# Substitutions in a minibinder against glucose-6-phosphate isomerase

The target was glucose-6-phosphate isomerase from Bacillota, or possibly one domain of it.

Target sequence: MLQKTALFDSLQGKLTGDHVSRSRRSLGDLSNVFLNEEERLRMNPDQHVYEVEMHDSCGEVEGGLFFGVSHVHPGKVGDEYFMTKGHFHQKRNRAEYYWGISGEGLLLLMDEARVCRVEKVFPGSLHFIAGHIAHRLVNTGSSSLVVGACWPSDAGHDYESIQKDGFSIRVMEKNGEPVFVKQ

Starting binder sequence: GTLILTSEFDDKTNLVHVYARDDDGNEEPFIIDLNDFDDDDDDDDDDVLRISLSRIERIARRELRRARR

All structures and effects on binding described here were computed from predicted complexes, and none was measured.

## 1. Leu5Glu, Thr6Ser and Ile51Thr

Together, these substitutions were predicted to weaken binding greatly, and the variant could not be placed reliably on the target. In the parent, here the starting design, Leu5 and Thr6 lay on the binder's first strand, Leu5 grazing target Val118, Glu119 and Lys120, and Thr6 resting against target Arg117. Ile51, on the fourth strand, met target Phe180 through both a backbone hydrogen bond and packing. All three replacements reduced nonpolar surface, a plausible shared cause.

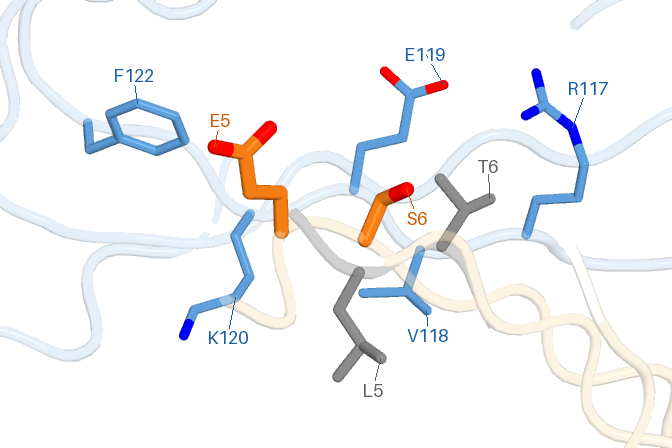
Thr6Ser and Leu5Glu beside target Arg117, Val118, Glu119, Lys120 and Phe122, with old side chains gray, new ones orange and target residues blue. Here and below, any dashes link polar atoms that lie close in one sampled model; the text goes by what most predictions agree on, which may be fewer bonds.

## 2. Phe9Gln and Leu49Gln

Predicted binding fell sharply with this pair, and no dependable complex emerged. Binder Phe9, on the first strand, had hydrogen-bonded backbone to backbone with target Cys116 while its ring lay against target Val118, Ile169 and Phe180. Leu49, in a binder loop, had bonded through its main chain to target Lys182. A polar amide would be a poor partner for the hydrophobic patch under Phe9, although the two substitutions were not separated.

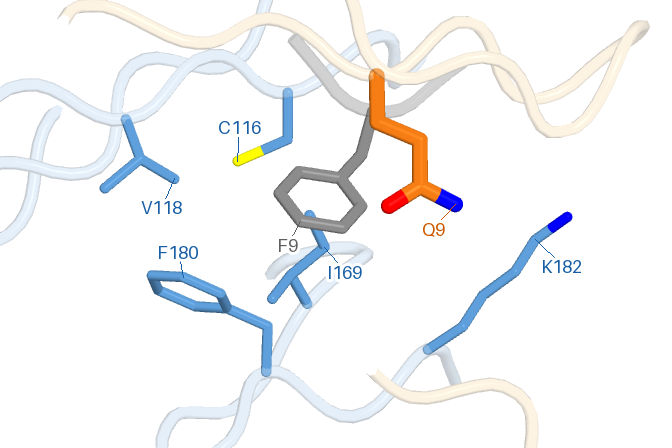
Phe9Gln with target Cys116, Val118, Ile169, Phe180 and Lys182.

## 3. Asp11Ser, Val48Ala and Glu57Trp

This variant was also predicted to bind far more weakly than the parent, and its position on the target was uncertain. Two binder loop residues were shortened: Asp11, which had formed a salt bridge with target Arg114, and Val48, which had leaned on target Val181. Glu57, in the second helix, had formed a salt bridge with target Lys120. Removing acids opposite basic residues may have been costly, as may trimming the valine.

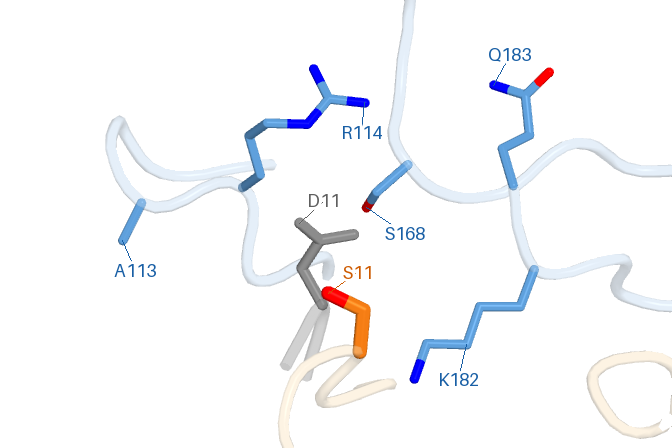
Asp11Ser, laid onto the parent's pose, with target Ala113, Arg114, Ser168, Lys182 and Gln183.

## 4. Phe9His and Glu57Asp

A large weakening of binding was predicted, again without a trustworthy pose. Histidine kept a ring at binder position 9, but a smaller and more polar one, probably less suited to target Val118, Ile169 and Phe180. Aspartate kept the charge at position 57 but had less reach toward target Lys120. Either change could have contributed.

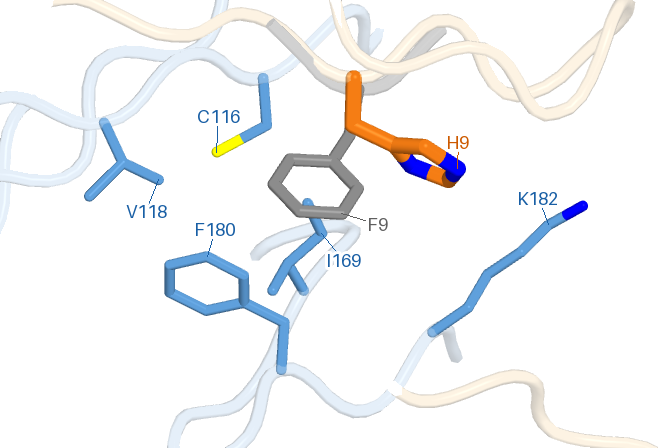
Phe9His with target Cys116, Val118, Ile169, Phe180 and Lys182.

## 5. Glu8Lys, Asp10Gln and Asp43Gln

These substitutions left predicted binding essentially unchanged, so the parent was retained. On the binder's first strand, Lys8 kept the glutamate's contact with target Val115 and also reached target Arg117. In the adjoining loop, Gln10 preserved the backbone hydrogen bond to target Lys182 and touched Val115. Binder loop residue 43 lost a marginal contact with target Lys174, and binder Asp11 stopped packing against target Arg114. Evidently these three acids could be replaced together at little net cost.

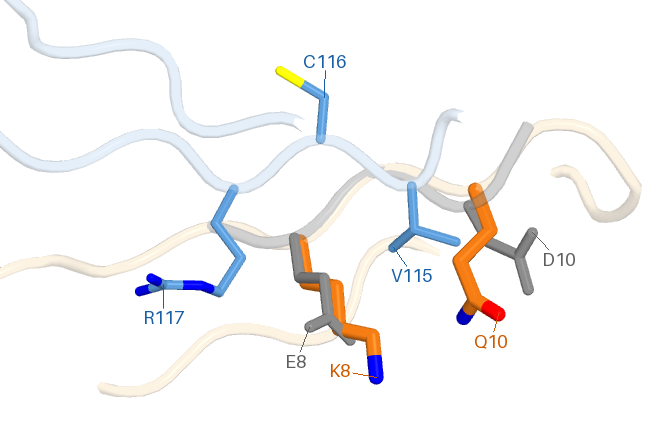
Glu8Lys and Asp10Gln with target Val115, Cys116 and Arg117.

## 6. Ile51Ala and Ser52Arg

The pair was predicted to weaken binding severely and gave no credible docking arrangement. Both positions lay on the binder's fourth strand, where Ile51 had packed against target Phe180 and Ser52 had only skimmed target Glu177, Pro178 and Val179. Alanine could in principle keep the backbone bond to Phe180 but would give up most of the packing. The bulk of Arg52 may have added to the loss.

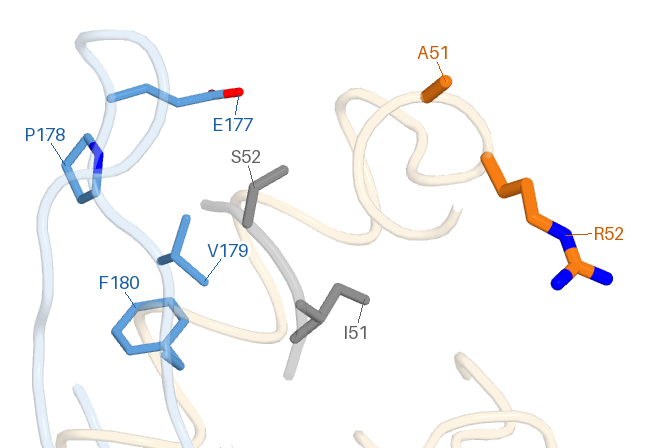
Ser52Arg and Ile51Ala, laid onto the parent's pose, with target Glu177, Pro178, Val179 and Phe180.

## 7. Leu49Tyr and Leu53Phe

This variant was predicted to weaken binding, although the complex still formed in the model. Binder Tyr49 rested on target Val181 but lacked the leucine's backbone bond to target Lys182. In the second helix, Phe53 kept the leucine's backbone bond to target Pro178 and its packing against Pro178 and Phe180, and extended to target Leu106 and Lys120.

Elsewhere, binder Leu5 gained a backbone bond to target Lys120, and binder Asp11 and Ser52 gained packing with target Lys182 and Glu177, respectively. Binder Asp10 lost its bond to Lys182, while Thr6 and Asp11 lost packing with target Arg117 and Arg114. The larger rings may have shifted the fit enough to outweigh the added contacts.

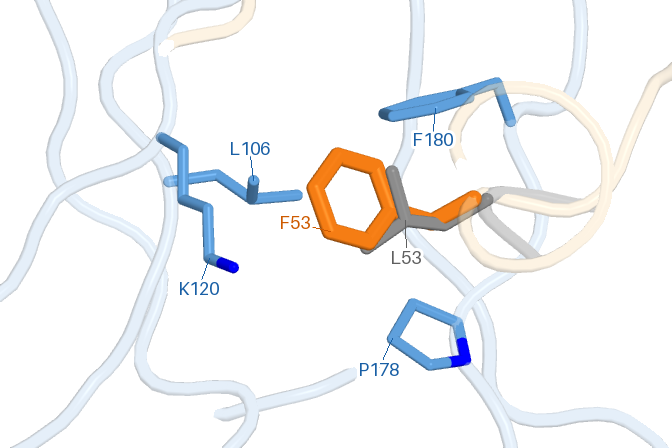
Leu53Phe with target Leu106, Lys120, Pro178 and Phe180.

## 8. Phe9Val, Ile51Met and Ser52Trp

Binding was predicted to be much weaker, and the binder found no convincing seat on the target. Val9 was hydrophobic but probably too short to cover target Val118, Ile169 and Phe180. Met51 put a flexible chain in place of the branched isoleucine against Phe180, and Trp52 added bulk where serine had scarcely met the target. The result suggested that hydrophobicity alone did not suffice.

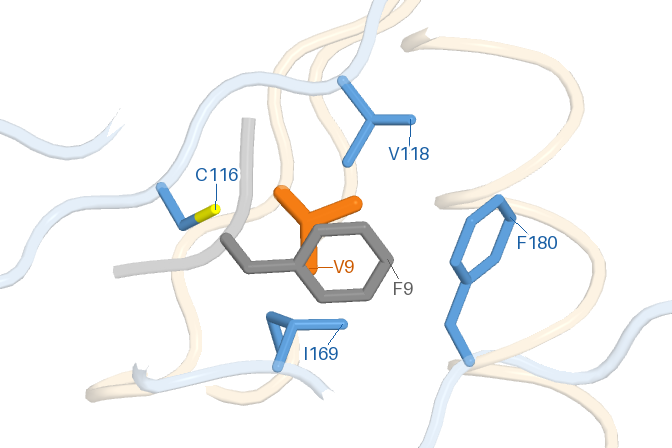
Phe9Val, laid onto the parent's pose, with target Cys116, Val118, Ile169 and Phe180.

## 9. Leu49Trp and Ser54Arg

No appreciable change in binding was predicted, and the parent stayed. Binder Trp49 kept the backbone bond to target Lys182 and added packing against that residue and target Ile169. In the second helix, Arg54 replaced the serine's hydrogen bond to target Glu177 with a salt bridge and packing. Binder Leu5 gained a backbone bond to target Lys120. However, binder Asp10 lost its bond to Lys182, and Asp11 traded its salt bridge and packing with target Arg114 for contact with Lys182. Gains and losses may have cancelled.

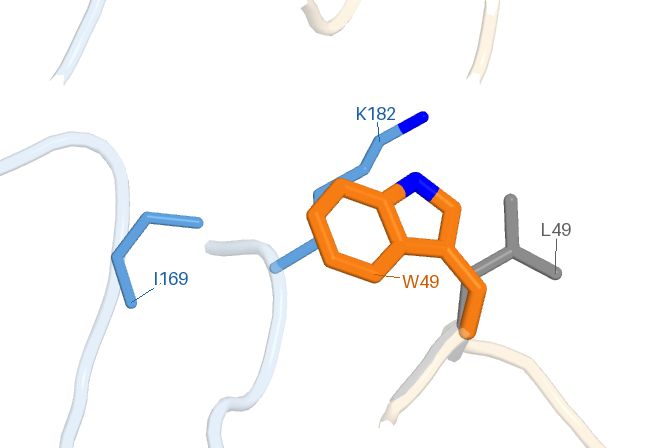
Leu49Trp with target Ile169 and Lys182.

## 10. Thr2Ile, Glu8Gln and Arg50Lys

Predicted binding stayed about level, and these substitutions were not kept. Binder loop position 2 made no lasting target contact with either side chain, and Gln8 touched target Val115 as glutamate had. On the fourth strand, Lys50 reproduced the arginine's packing against target Val179 and Val181, along with its proximity to the like-charged target Lys174. Binder Asp11 lost its salt bridge with target Arg114, which therefore seemed dispensable here.

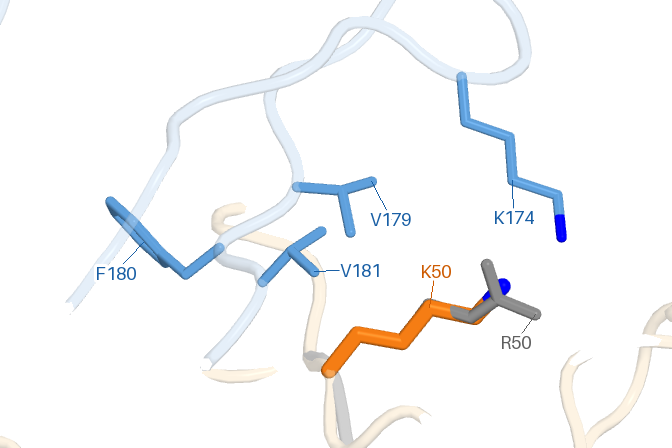
Arg50Lys with target Lys174, Val179, Phe180 and Val181.

## 11. Ser7Ala and Leu49Arg

This pair was predicted to strengthen binding, and the variant became the new parent. Binder Ala7, on the first strand, kept the backbone bond to target Val118, and Arg49 kept the one to target Lys182. Binder Asp11 lost its packing against target Arg114, while Leu5 gained a backbone bond to target Lys120. That bond had also appeared in variants 7 and 9 without net benefit, so it could not explain the gain alone. Alanine may have suited the nonpolar Val118 better than serine, but neither substitution was tested separately.

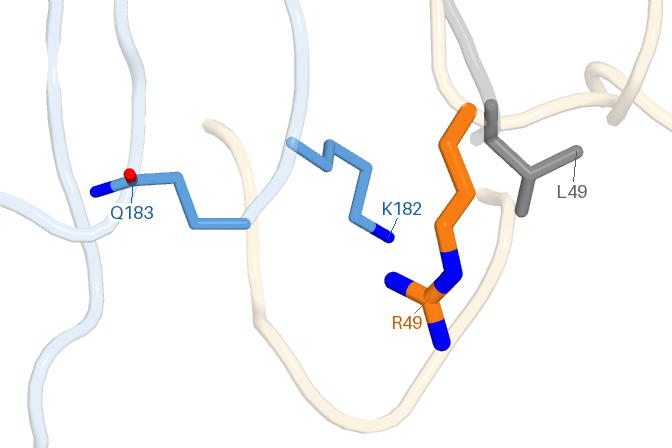
Leu49Arg with target Lys182 and Gln183.

## 12. Glu8Asn and Phe9Tyr

Against the new parent, these substitutions were predicted to weaken binding drastically, leaving no reliable pose. Binder Glu8 had contacted target Val115, and its position had tolerated lysine and glutamine, though asparagine is less favorable in strands. Tyr9 added only a hydroxyl, but burying it among target Val118, Ile169 and Phe180 could have been costly in both space and desolvation.

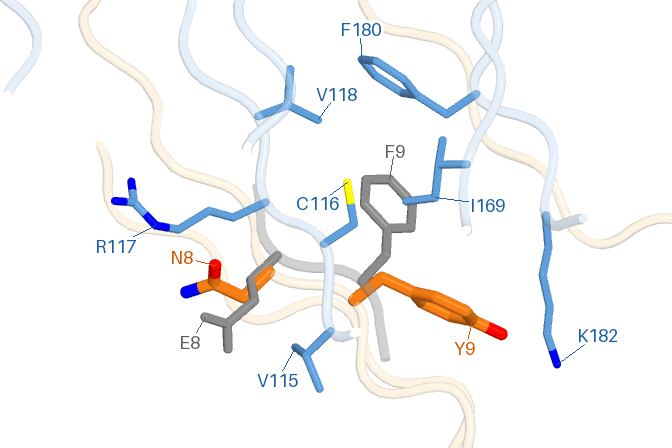
Phe9Tyr and Glu8Asn with target Val115, Cys116, Arg117, Val118, Ile169, Phe180 and Lys182.

## 13. Phe9Met and Leu53Phe

A steep drop in binding was predicted, and the binder's placement was unresolved. Met9 offered a flexible nonpolar chain where a flat ring had covered the target's hydrophobic patch. Phe53 enlarged the binder side chain beside target Pro178 and Phe180. Because both positions had touched Phe180, the substitutions may have disturbed the same cluster from different sides.

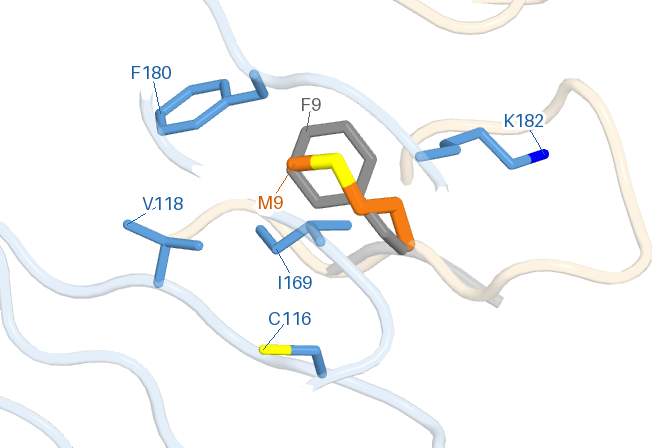
Phe9Met with target Cys116, Val118, Ile169, Phe180 and Lys182.

## 14. Asn14Arg and Leu53Phe

This variant was predicted to bind far more weakly, despite retaining a defined pose. Binder loop residue 14 only brushed target Lys182, whether as the parent's asparagine or as arginine. Phe53 kept the leucine's contacts with target Pro178 and Phe180 and reached target Lys120, while binder Leu5 lost its packing against that lysine. The ring may have crowded this region, and Arg14 brought a positive charge near Lys182, but the contacts did not account for so large a loss.

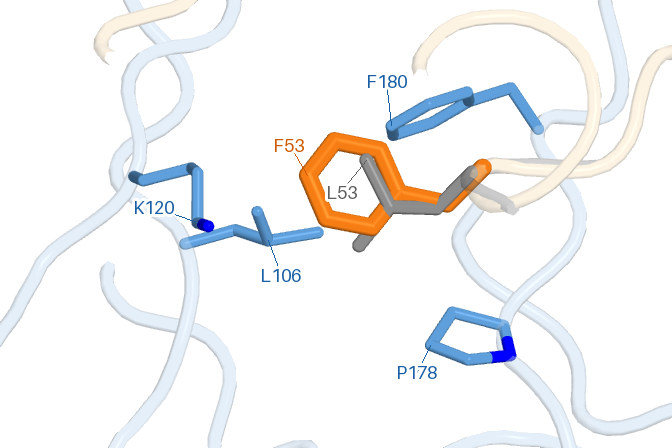
Leu53Phe with target Leu106, Lys120, Pro178 and Phe180.

## 15. Ile4Val, His17Asp and Glu28Ala

Stronger binding was predicted for this combination, which became the parent. On the binder's first strand, residue 4 made only glancing contact with target Phe122 before and after. Residues 17 and 28, on its second and third strands, had no persistent target contact in either form. The contacts did not explain the gain, which may have arisen indirectly through the binder's own fold.

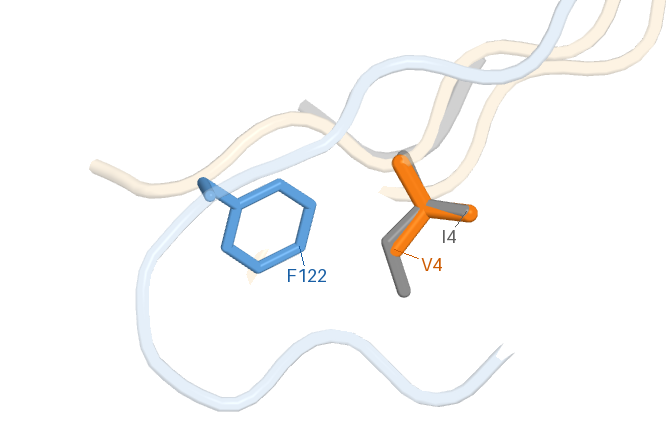
Ile4Val with target Phe122.

## 16. Ala7Thr and Arg49Gln

These substitutions were predicted to weaken binding, and the parent was kept. Binder Thr7 and Gln49 preserved the main-chain bonds to target Val118 and Lys182, respectively. In this parent, however, the Arg49 side chain had also hydrogen-bonded to the Lys182 backbone, and glutamine did not. That loss may have mattered, as may the return of a hydroxyl at position 7.

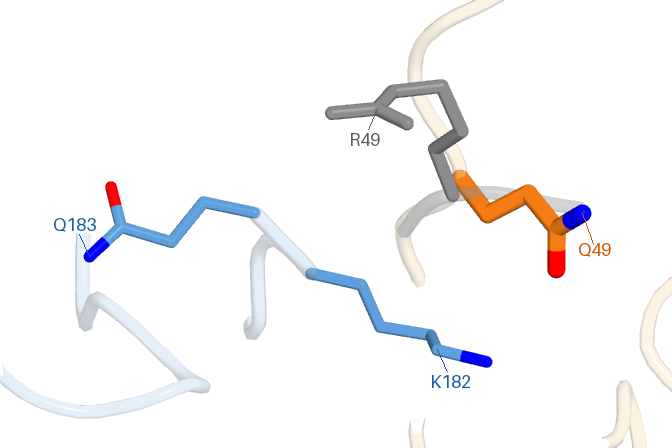
Arg49Gln with target Lys182 and Gln183.

## The final design

Variant 15 was the best overall, carrying Ile4Val, Ser7Ala, His17Asp, Glu28Ala and Leu49Arg. Its interface was modelled with confidence, and its predicted binding was far stronger than that of the starting design.

Final binder sequence: GTLVLTAEFDDKTNLVDVYARDDDGNEAPFIIDLNDFDDDDDDDDDDVRRISLSRIERIARRELRRARR

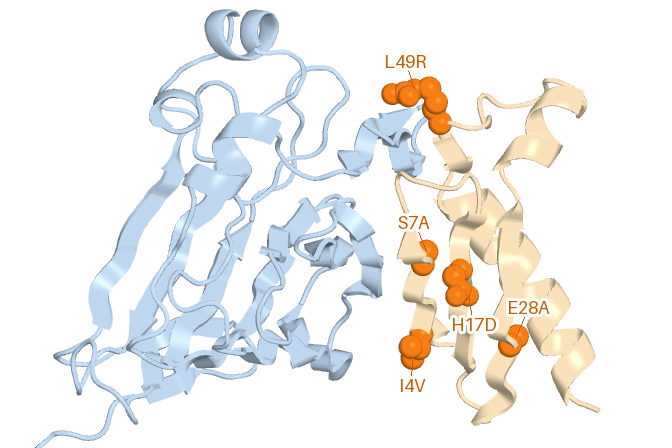
The final complex, with the target pale blue, the binder pale orange and side chains that differ from the start as orange spheres.

## What the target favored

The predictions favored a binder that paired its backbone with two target strands. Binder residues 5, 7 and 9 bonded to target Lys120, Val118 and Cys116, while residues 49, 51 and 53 bonded to target Lys182, Phe180 and Pro178.

The preferred nonpolar side chains were Phe9, against target Val118, Ile169 and Phe180, and Ile51 and Leu53, which joined binder Ile56 around Phe180. Every variant altering position 9 or 51, or placing phenylalanine at 53, was predicted to bind more weakly, although each carried other substitutions too.

Around this core, the predictions favored a small alanine at binder position 7 together with a hydrogen-bonding arginine at 49. They also supported keeping binder Glu57 opposite target Lys120, whereas positions 8, 10, 50 and 54 accepted other polar side chains. The changes to avoid were added polarity or altered shape in the hydrophobic cluster, and extra bulk at positions 52 and 53.